Student: The target is a SET domain-containing protein-lysine N-methyltransferase from Verrucomicrobiota.

Target sequence: MPQKNKKSPRRTATPAASRLKARKSGVHGKGVCATTSIRKGTRIIEYTGEHIPWKKAMDLPPHDPSDPYHTFYFSLDNGDVIDAGKGGNDSRWINHSCDPNCETSETDNRIFVYALRSIQPGEELFYDYKIVPAERRTNALEKQFACRCGSANCRGTMVEPK

Starting minibinder: QRIERRNLVLTPHQLNVYIAAAEAARRSKDPERMLREILEYLEEASERNAGSDAEVFSIAIVFQ

Predicted structure:
């Protein structure tokens, strides 16, 4: 009996728009909820947007001048960022949690969101942003990336522990 | 390892982009070169922000 199906099946998911809805978050601002059940391991949605060099992103104005700490950027291994302000989808509204039900993965310079566990209709989606600064954690850095996810094991910050 | 510290005048936007770029640099084929390039760009941005409403951030960058 071969058990060598070690590669995950092709994640031929139902189109993401039919399984998700952006709405007011239970934790902060706008968020994303499931409209159907989603099984563990499902590729839920791609984080889409314009791929730009980080130098270009540095010189752009904030996505929202009234909230300059909020950005729609996702880093790529090649040094570019995905700017979800242009051509982004609802994945840009997925909030952070220290106890998430989703995770992200980069494949071929694209970012995909996967279910870490079964997700029920109406459940809000979260992934751990895992912000890893070059510097050691400081009060200023932790304040900028404060976490309000509300989980029992919340670490109080989106910054990844060492 | 080497640690280089800077006090830089950056906007919150520039800090966010720096964090994203540095994450990618650490995963790259040549992390030291990429982190060096990012640091040089931040130093130039900080000089351009002098006298603005940008904030001072203390950044410690760890090179391998």
């Amino acid at each position: 009996m071969p058990q060598k199906n070690k590669k995950s099946p092709r994640r031929t998911a139902t189109p993401a728009a039919s399984r998700l809805k952006a709405r007011k978050s239970g934790v902060h601002g706008k968020g994303v909820c499931a409209t159907t059940s989603i099984r563990k391991g499902t590729r839920i949605i791609e984080y889409t947007g314009e791929h730009i060099p980080w130098k270009k992103a540095m010189d752009l104005p904030p996505h929202d001048p009234s909230d300059p700490y909020h950005t729609f950027y996702f880093s790529l291994d090649n040094g570019d960022v995905i700017d979800a302000g242009k051509g982004g989808n609802d994945s840009r509204w997925i909030n952070h949690s220290c106890d998430p039900n989703c995770e992200t993965s980069e494949t071929d310079n694209r970012i995909f969101v996967y279910a870490l566990r079964s997700i029920q209709p109406g459940e809000e989606l979260f992934y751990d942003y895992k912000i890893v600064p070059a510097e050691r954690r400081t009060n200023a850095l932790e304040k900028q990336f404060a976490c309000r996810c509300g989980s029992a094991n919340c670490r109080g910050t989106m910054v990844e522990p060492k | 390892q080497r640690i280089e510290r800077r006090n830089l005048v950056l906007t919150p936007h520039q800090l966010n982009v720096y964090i994203a770029a540095a994450e990618a640099a650490r995963r790259s084929k040549d992390p030291e070169r990429m982190l060096r390039e990012i640091l040089e760009y931040l130093e130039e941005a900080s000089e351009r922000n002098a006298g603005s409403d940008a904030e001072v951030f203390s950044i410690a960058i760890v090179f391998q």

All structures and binding outcomes here are computed, not measured.

Binder Ile59 only grazes target Glu135. Does Ile59Lys hurt binding?

Tutor: Yes, it hurts predicted binding. Lysine could in principle pair with glutamate, but no reliable binding arrangement emerges, so contacts cannot explain the loss.

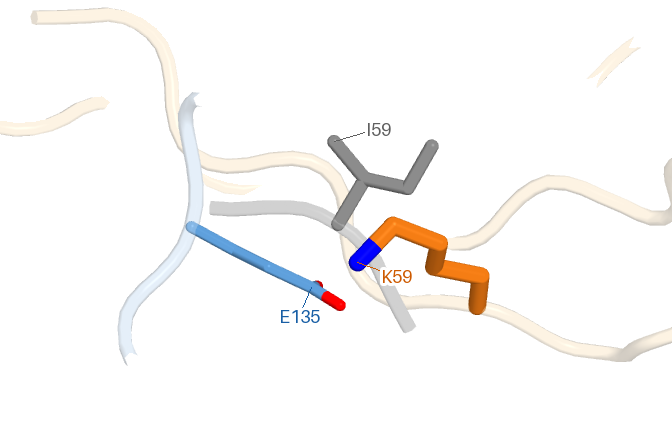
Ile59Lys is overlaid on the parent's pose near target Glu135, with the old side chain gray, the new one orange and target residues blue. These views use one predicted model apiece and draw its polar contacts as dashes; some don't hold up in repeat predictions, and the text doesn't count them.

Student: Binder His13 hydrogen-bonds to the target backbone at Ala57 and Leu60 and rests against Leu60, Pro62 and Tyr73. Binder Ala20 skims target Ser75 and Val81, and Ala24 meets target Asp77. Does His13Arg/Ala20Asp/Ala24Gln hurt or help?

Tutor: It is predicted to hurt, and the new contacts are uncertain. Arginine may be too long for histidine's niche, though any of the three could be responsible.

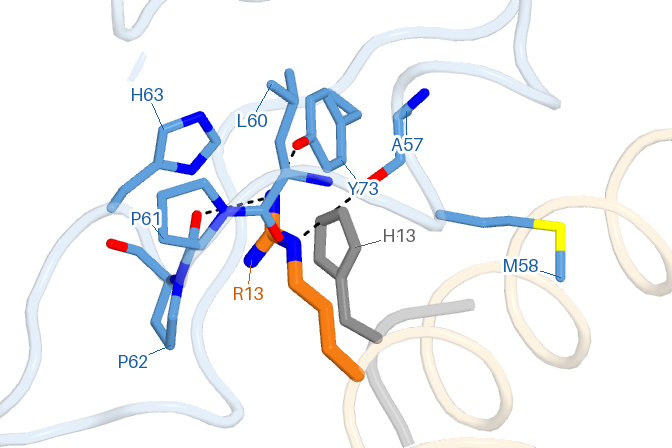
His13Arg is shown with target Ala57, Leu60, Pro62 and Tyr73.

Student: Binder Leu15 touches target Gln144, Arg27 forms a salt bridge with target Asp77, and Ala60 shares a backbone hydrogen bond with target Glu135. Is Leu15Pro/Arg27Lys/Ala60Asn a stronger or weaker binder?

Tutor: Weaker, as modelled, with no dependable placement. Proline lacks a backbone amide hydrogen and might disrupt the first helix.

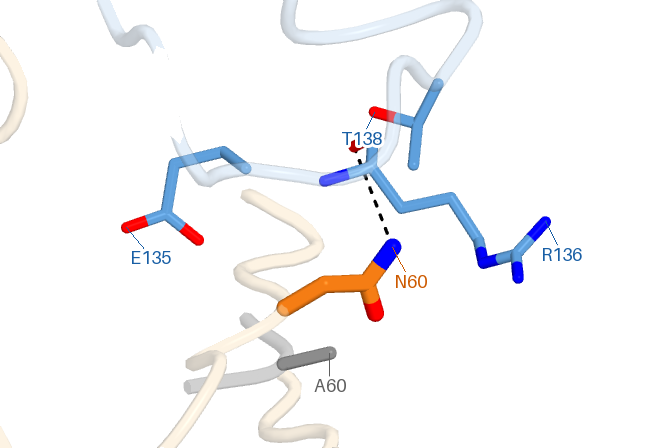
Ala60Asn is shown with target Glu135, Arg136 and Thr138.

Student: Binder Ala21 lies against target Trp54. Does Ala21Tyr/Arg27Glu/Ile59Met, which also changes the neighbours of target Asp77 and Glu135, reduce the hold?

Tutor: Yes, the predicted hold is reduced. The geometry is unresolved, but tyrosine could crowd Trp54, and glutamate could repel Asp77.

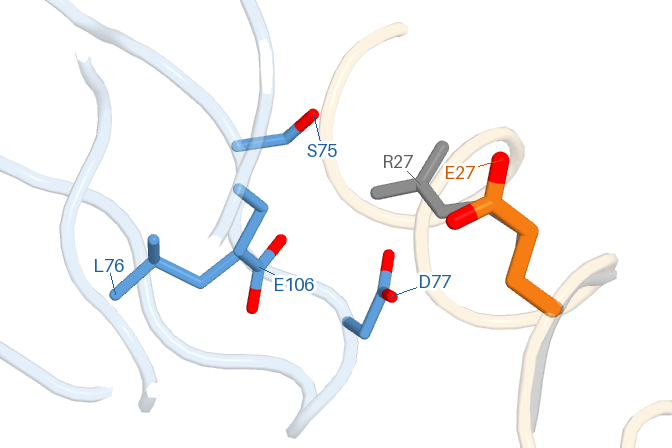
Arg27Glu is overlaid on the parent's pose near target Ser75 and Asp77.

Student: Binder Pro12 rests on target Pro68 and Tyr69. Does Pro12Tyr/Ala21Ile/Ile59Arg, again changing the neighbours of target Trp54 and Glu135, hurt binding?

Tutor: Yes, computed binding suffers, and the contacts are unclear. Position 21 may have little room, although neither larger residue is tested alone.

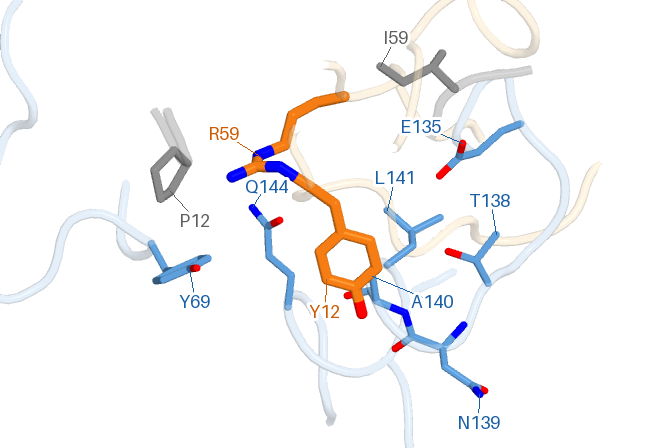
Pro12Tyr/Ile59Arg is overlaid on the parent's pose with target Tyr69, Glu135 and Gln144.

Student: Does Ala60Glu, at the strand position whose backbone bonds to target Glu135, hurt or help?

Tutor: Neither, by prediction. Glutamate gains a salt bridge with target Arg136 but loses the Glu135 contacts, perhaps an even trade. The parent sequence remains the starting one.

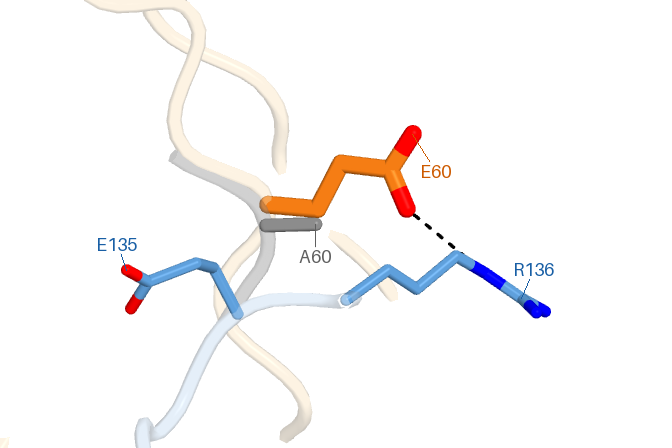
Ala60Glu is shown with target Glu135 and Arg136.

Student: Binder Tyr41, in the second helix, covers target Trp54, Lys55 and Met58 and hydrogen-bonds to Asp59. Is Tyr41Trp stronger or weaker?

Tutor: Weaker, in the prediction, which cannot place it reliably. Tryptophan is bulkier and lacks tyrosine's hydroxyl, so it probably cannot reproduce both the fit and the bond.

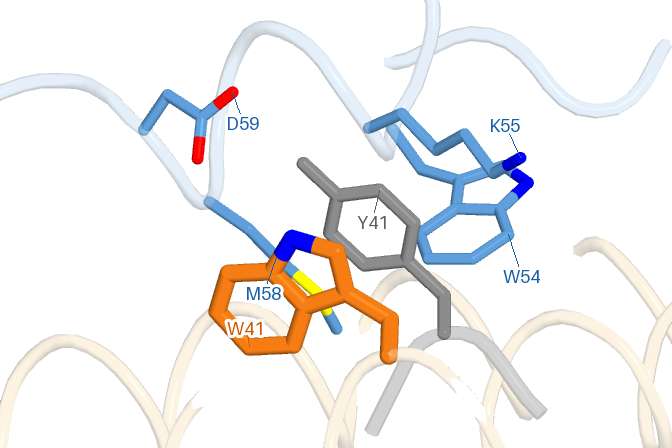
Tyr41Trp is shown with target Trp54, Lys55, Met58 and Asp59.

Student: Binder His13 bonds to the backbone of target Ala57 and Leu60, while Glu23 bonds to target Ser75 and the Val132 backbone. Does His13Asn/Glu23Gln loosen the hold?

Tutor: No, the predicted hold becomes far firmer, and this becomes the parent sequence. Asn13 keeps both backbone bonds and adds a hydrogen bond to target Tyr73. Gln23 gives up glutamate's bonds and leans on Val132. Elsewhere, binder Asn16 switches a hydrogen bond from target Gln144 to Thr71, binder Ala60 loses its backbone bond, and binder Arg27 keeps only its salt bridge.

A compact amide may fit position 13 better, and a neutral residue at 23 may be easier to withdraw from water. Their contributions cannot be separated.

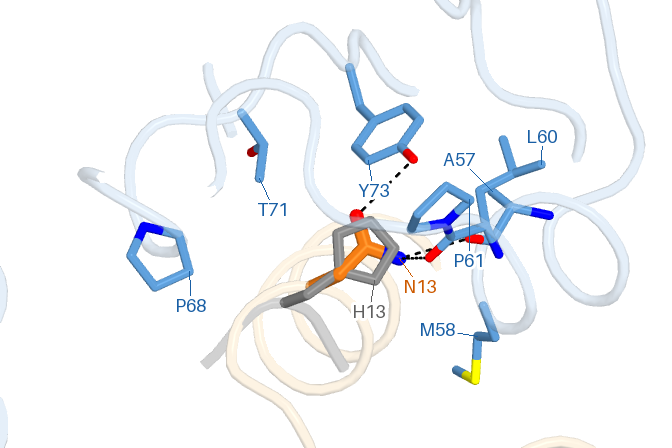
His13Asn is shown with target Ala57, Leu60, Thr71 and Tyr73.

Student: Binder Ile38 touches target Trp54, and Arg48 pairs with target Asp59. Does Ile38Ala/Arg48Trp hurt binding?

Tutor: Yes, predicted binding falls sharply against the new parent. No clear complex forms, plausibly because nonpolar bulk at 38 and a salt bridge disappear together.

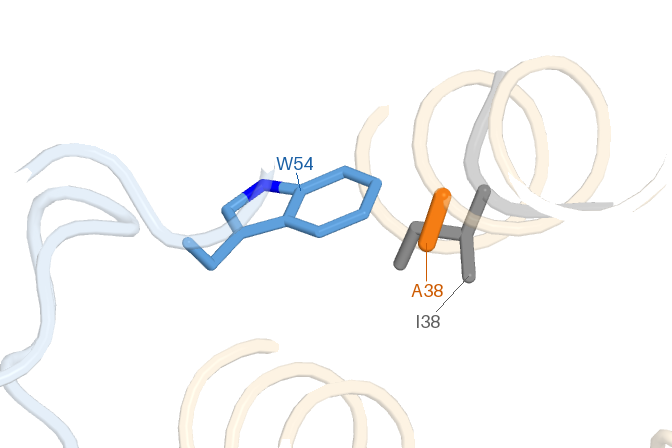
Ile38Ala is shown with target Trp54.

Student: Binder Glu37 lies along target Trp54 and forms a salt bridge with Lys55, while Val62 brushes target Ala134. Does Glu37Val/Val62Ile hurt or help?

Tutor: It is expected to hurt greatly. The new contacts are unknown, but losing the charge pair seems a likelier cause than the conservative substitution at 62.

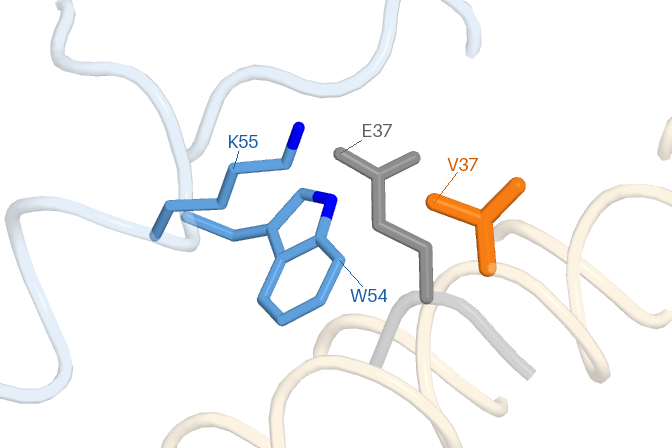
Glu37Val is shown with target Trp54 and Lys55.

Student: Binder Val17 nestles among target Trp54, Ala57, Met58 and Tyr73, and binder Ile38 shares Trp54. Is Val17Tyr/Ile38Ala stronger or weaker?

Tutor: Much weaker, as computed, with its position unsettled. Tyrosine may overfill valine's pocket while alanine leaves Trp54 less covered.

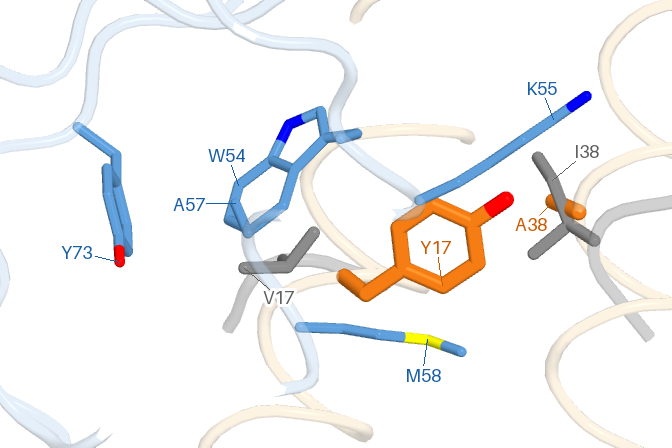
Val17Tyr/Ile38Ala is shown with target Trp54, Ala57, Met58 and Tyr73.

Student: Does Tyr41Asp, replacing the residue that covers target Trp54 and Met58 and bonds to Asp59 and the Lys55 backbone, reduce the hold?

Tutor: Yes, the modelled hold is greatly reduced, leaving no trustworthy contacts. Aspartate removes the ring and may repel Asp59. Together with the tryptophan result, this suggests tyrosine's particular shape and hydroxyl matter.

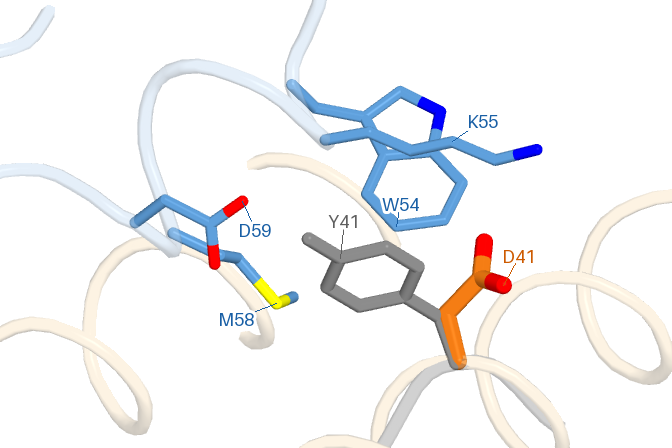
Tyr41Asp is overlaid on the parent's pose near target Trp54, Met58 and Asp59.

Student: Binder Val17 fills that nonpolar pocket, Glu55 hydrogen-bonds to target Tyr69, and Ala60 now just skirts target Ala134 through Arg136. Does Val17Glu/Glu55Lys/Ala60Pro hurt binding?

Tutor: Yes, severely, by prediction. Without a dependable structure, the possible causes include a buried charge at 17, a lost Tyr69 bond and a strand distorted by proline.

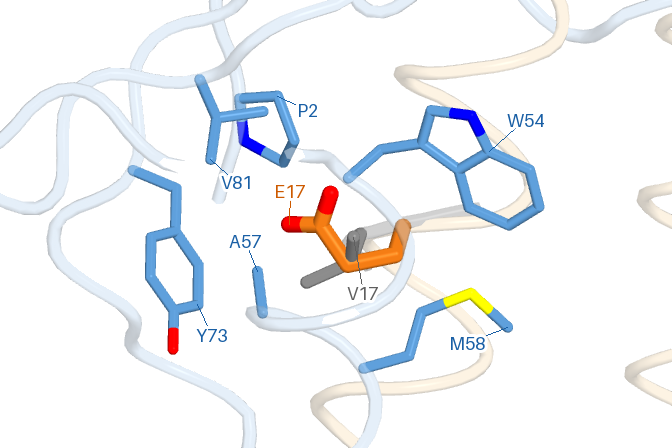
Val17Glu is shown with target Trp54, Ala57, Met58 and Tyr73.

Student: Binder Gln23 leans on target Val132, and Phe57 grazes target Tyr69. Does Gln23Leu/Phe57Arg hurt or help?

Tutor: It hurts predicted binding badly. The placement is too uncertain for contacts to explain why, or to single out either substitution.

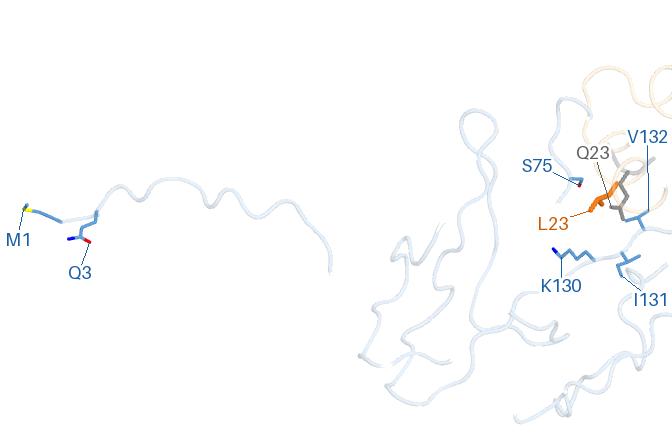
Gln23Leu is shown with target Ser75, Lys130 and Val132.

Student: Binder Arg27 and Arg48 pair with target Asp77 and Asp59 respectively, and Ile38 meets target Trp54. Is Arg27Asn/Ile38Ser/Arg48Asn stronger or weaker?

Tutor: Far weaker, as modelled, with no settled interface. Removing both positive charges and a nonpolar contact probably costs too much at once.

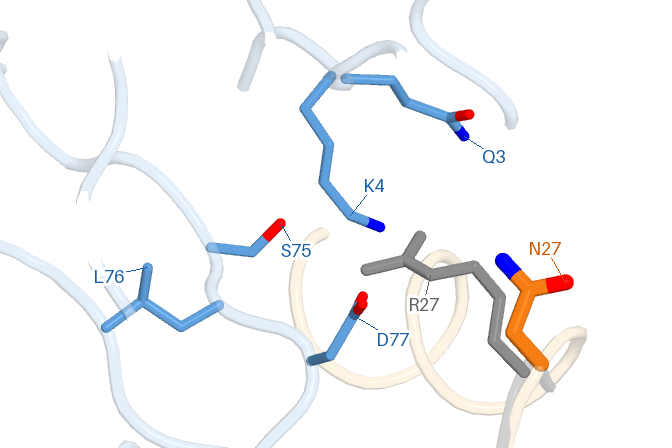
Arg27Asn is overlaid on the parent's pose near target Ser75, Leu76 and Asp77.

Student: Binder Ala20 scarcely reaches target Ser75 and Val81. Does Ala20Leu reduce the hold?

Tutor: No, the predicted hold becomes firmer, and Leu20 joins the parent sequence. It reaches from the first helix to Tyr73 and Ser75 on a target strand, probably filling space that alanine leaves empty. Binder Asn13 loses its Tyr73 contacts, while Asn16 regains its bond to target Gln144.

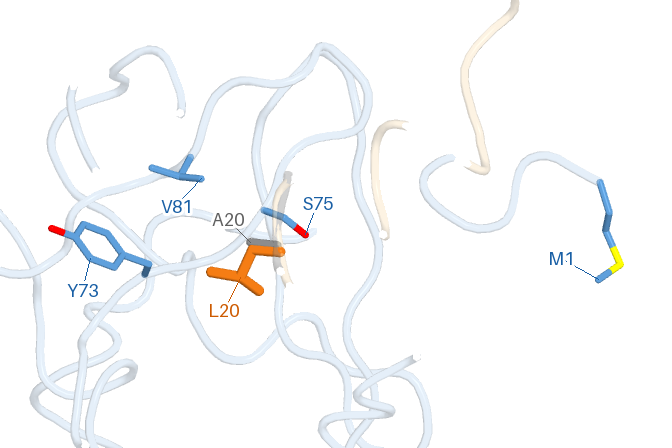
Ala20Leu is shown with target Tyr73, Ser75 and Val81.

Student: Binder Ile38 touches target Trp54, Leu42 touches target Met58, and Ala60 brushes target Glu135 and Arg136. Does Ile38Val/Leu42Ala/Ala60Glu hurt binding?

Tutor: No, it is predicted to help, and all three enter the parent sequence. Val38 keeps the Trp54 contact, Ala42 largely withdraws from Met58, and Glu60 lies against Arg136. Binder Asn13 also gains contact with target Pro62, and Tyr41 settles against target Asp59.

Smaller side chains may let the helices seat better. Ala60Glu alone is neutral in the starting sequence, so no single substitution earns the credit.

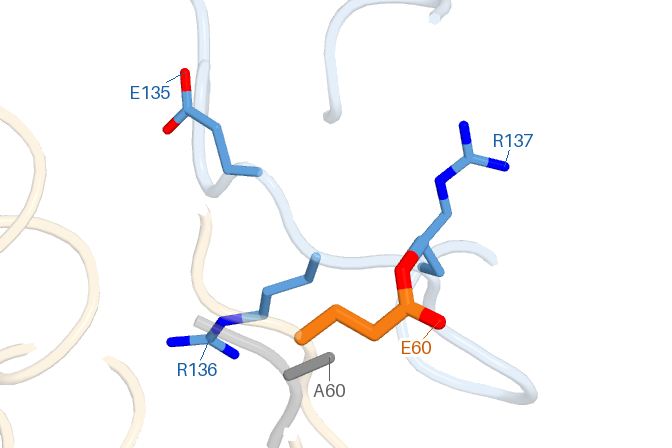
Ala60Glu is shown with target Glu135, Arg136 and Arg137.

Student: Binder Tyr18 skims target Met58, Glu37 pairs with target Lys55, and Glu60 meets target Arg136. Does Tyr18Arg/Glu37Val/Glu60Asn loosen the hold?

Tutor: Yes, the computed hold is much reduced, and the contacts are unresolved. Both designs containing Glu37Val fare badly, which implicates its salt bridge without isolating it.

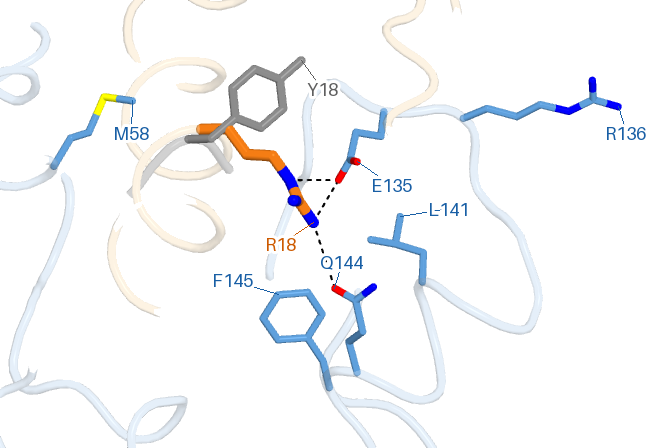
Tyr18Arg is shown with target Met58, Gln144 and Phe145.

Student: Which design is best overall?

Tutor: The one carrying His13Asn/Ala20Leu/Glu23Gln/Ile38Val/Leu42Ala/Ala60Glu. It is predicted to bind far better than the start, with a confidently modelled interface.

Its sequence: QRIERRNLVLTPNQLNVYILAAQAARRSKDPERMLREVLEYAEEASERNAGSDAEVFSIEIVFQ

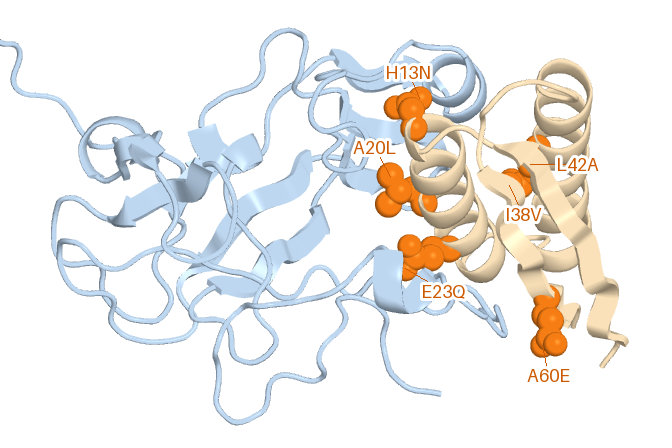
The whole final complex shows the target in pale blue, the binder in pale orange and the substituted side chains as orange spheres.

Student: What does this target want from a binder?

Tutor: The predictions favor closely fitted nonpolar side chains around target Trp54, Met58 and Tyr73: binder Val17, Leu20, a small Ala21 and valine or isoleucine at 38, with Tyr41 supplying both a ring and a hydrogen bond. Leu20 and Tyr41 have the clearest support, from single substitutions.

They also favor neutral amides facing the target backbone. In the final design, binder Asn13 bonds to target Ala57 and Leu60, Asn16 to target Tyr69, and Gln23 to target Lys130. Complementary charges complete the interface, with binder Arg27, Glu37 and Arg48 meeting target Asp77, Lys55 and Asp59 respectively.

They disfavor tryptophan or aspartate at 41. Less certainly, since these substitutions come in combinations, they disfavor bulk or charge at 17, large residues at 21, alanine or serine at 38, new prolines in the helix or strand, and loss of those salt bridges.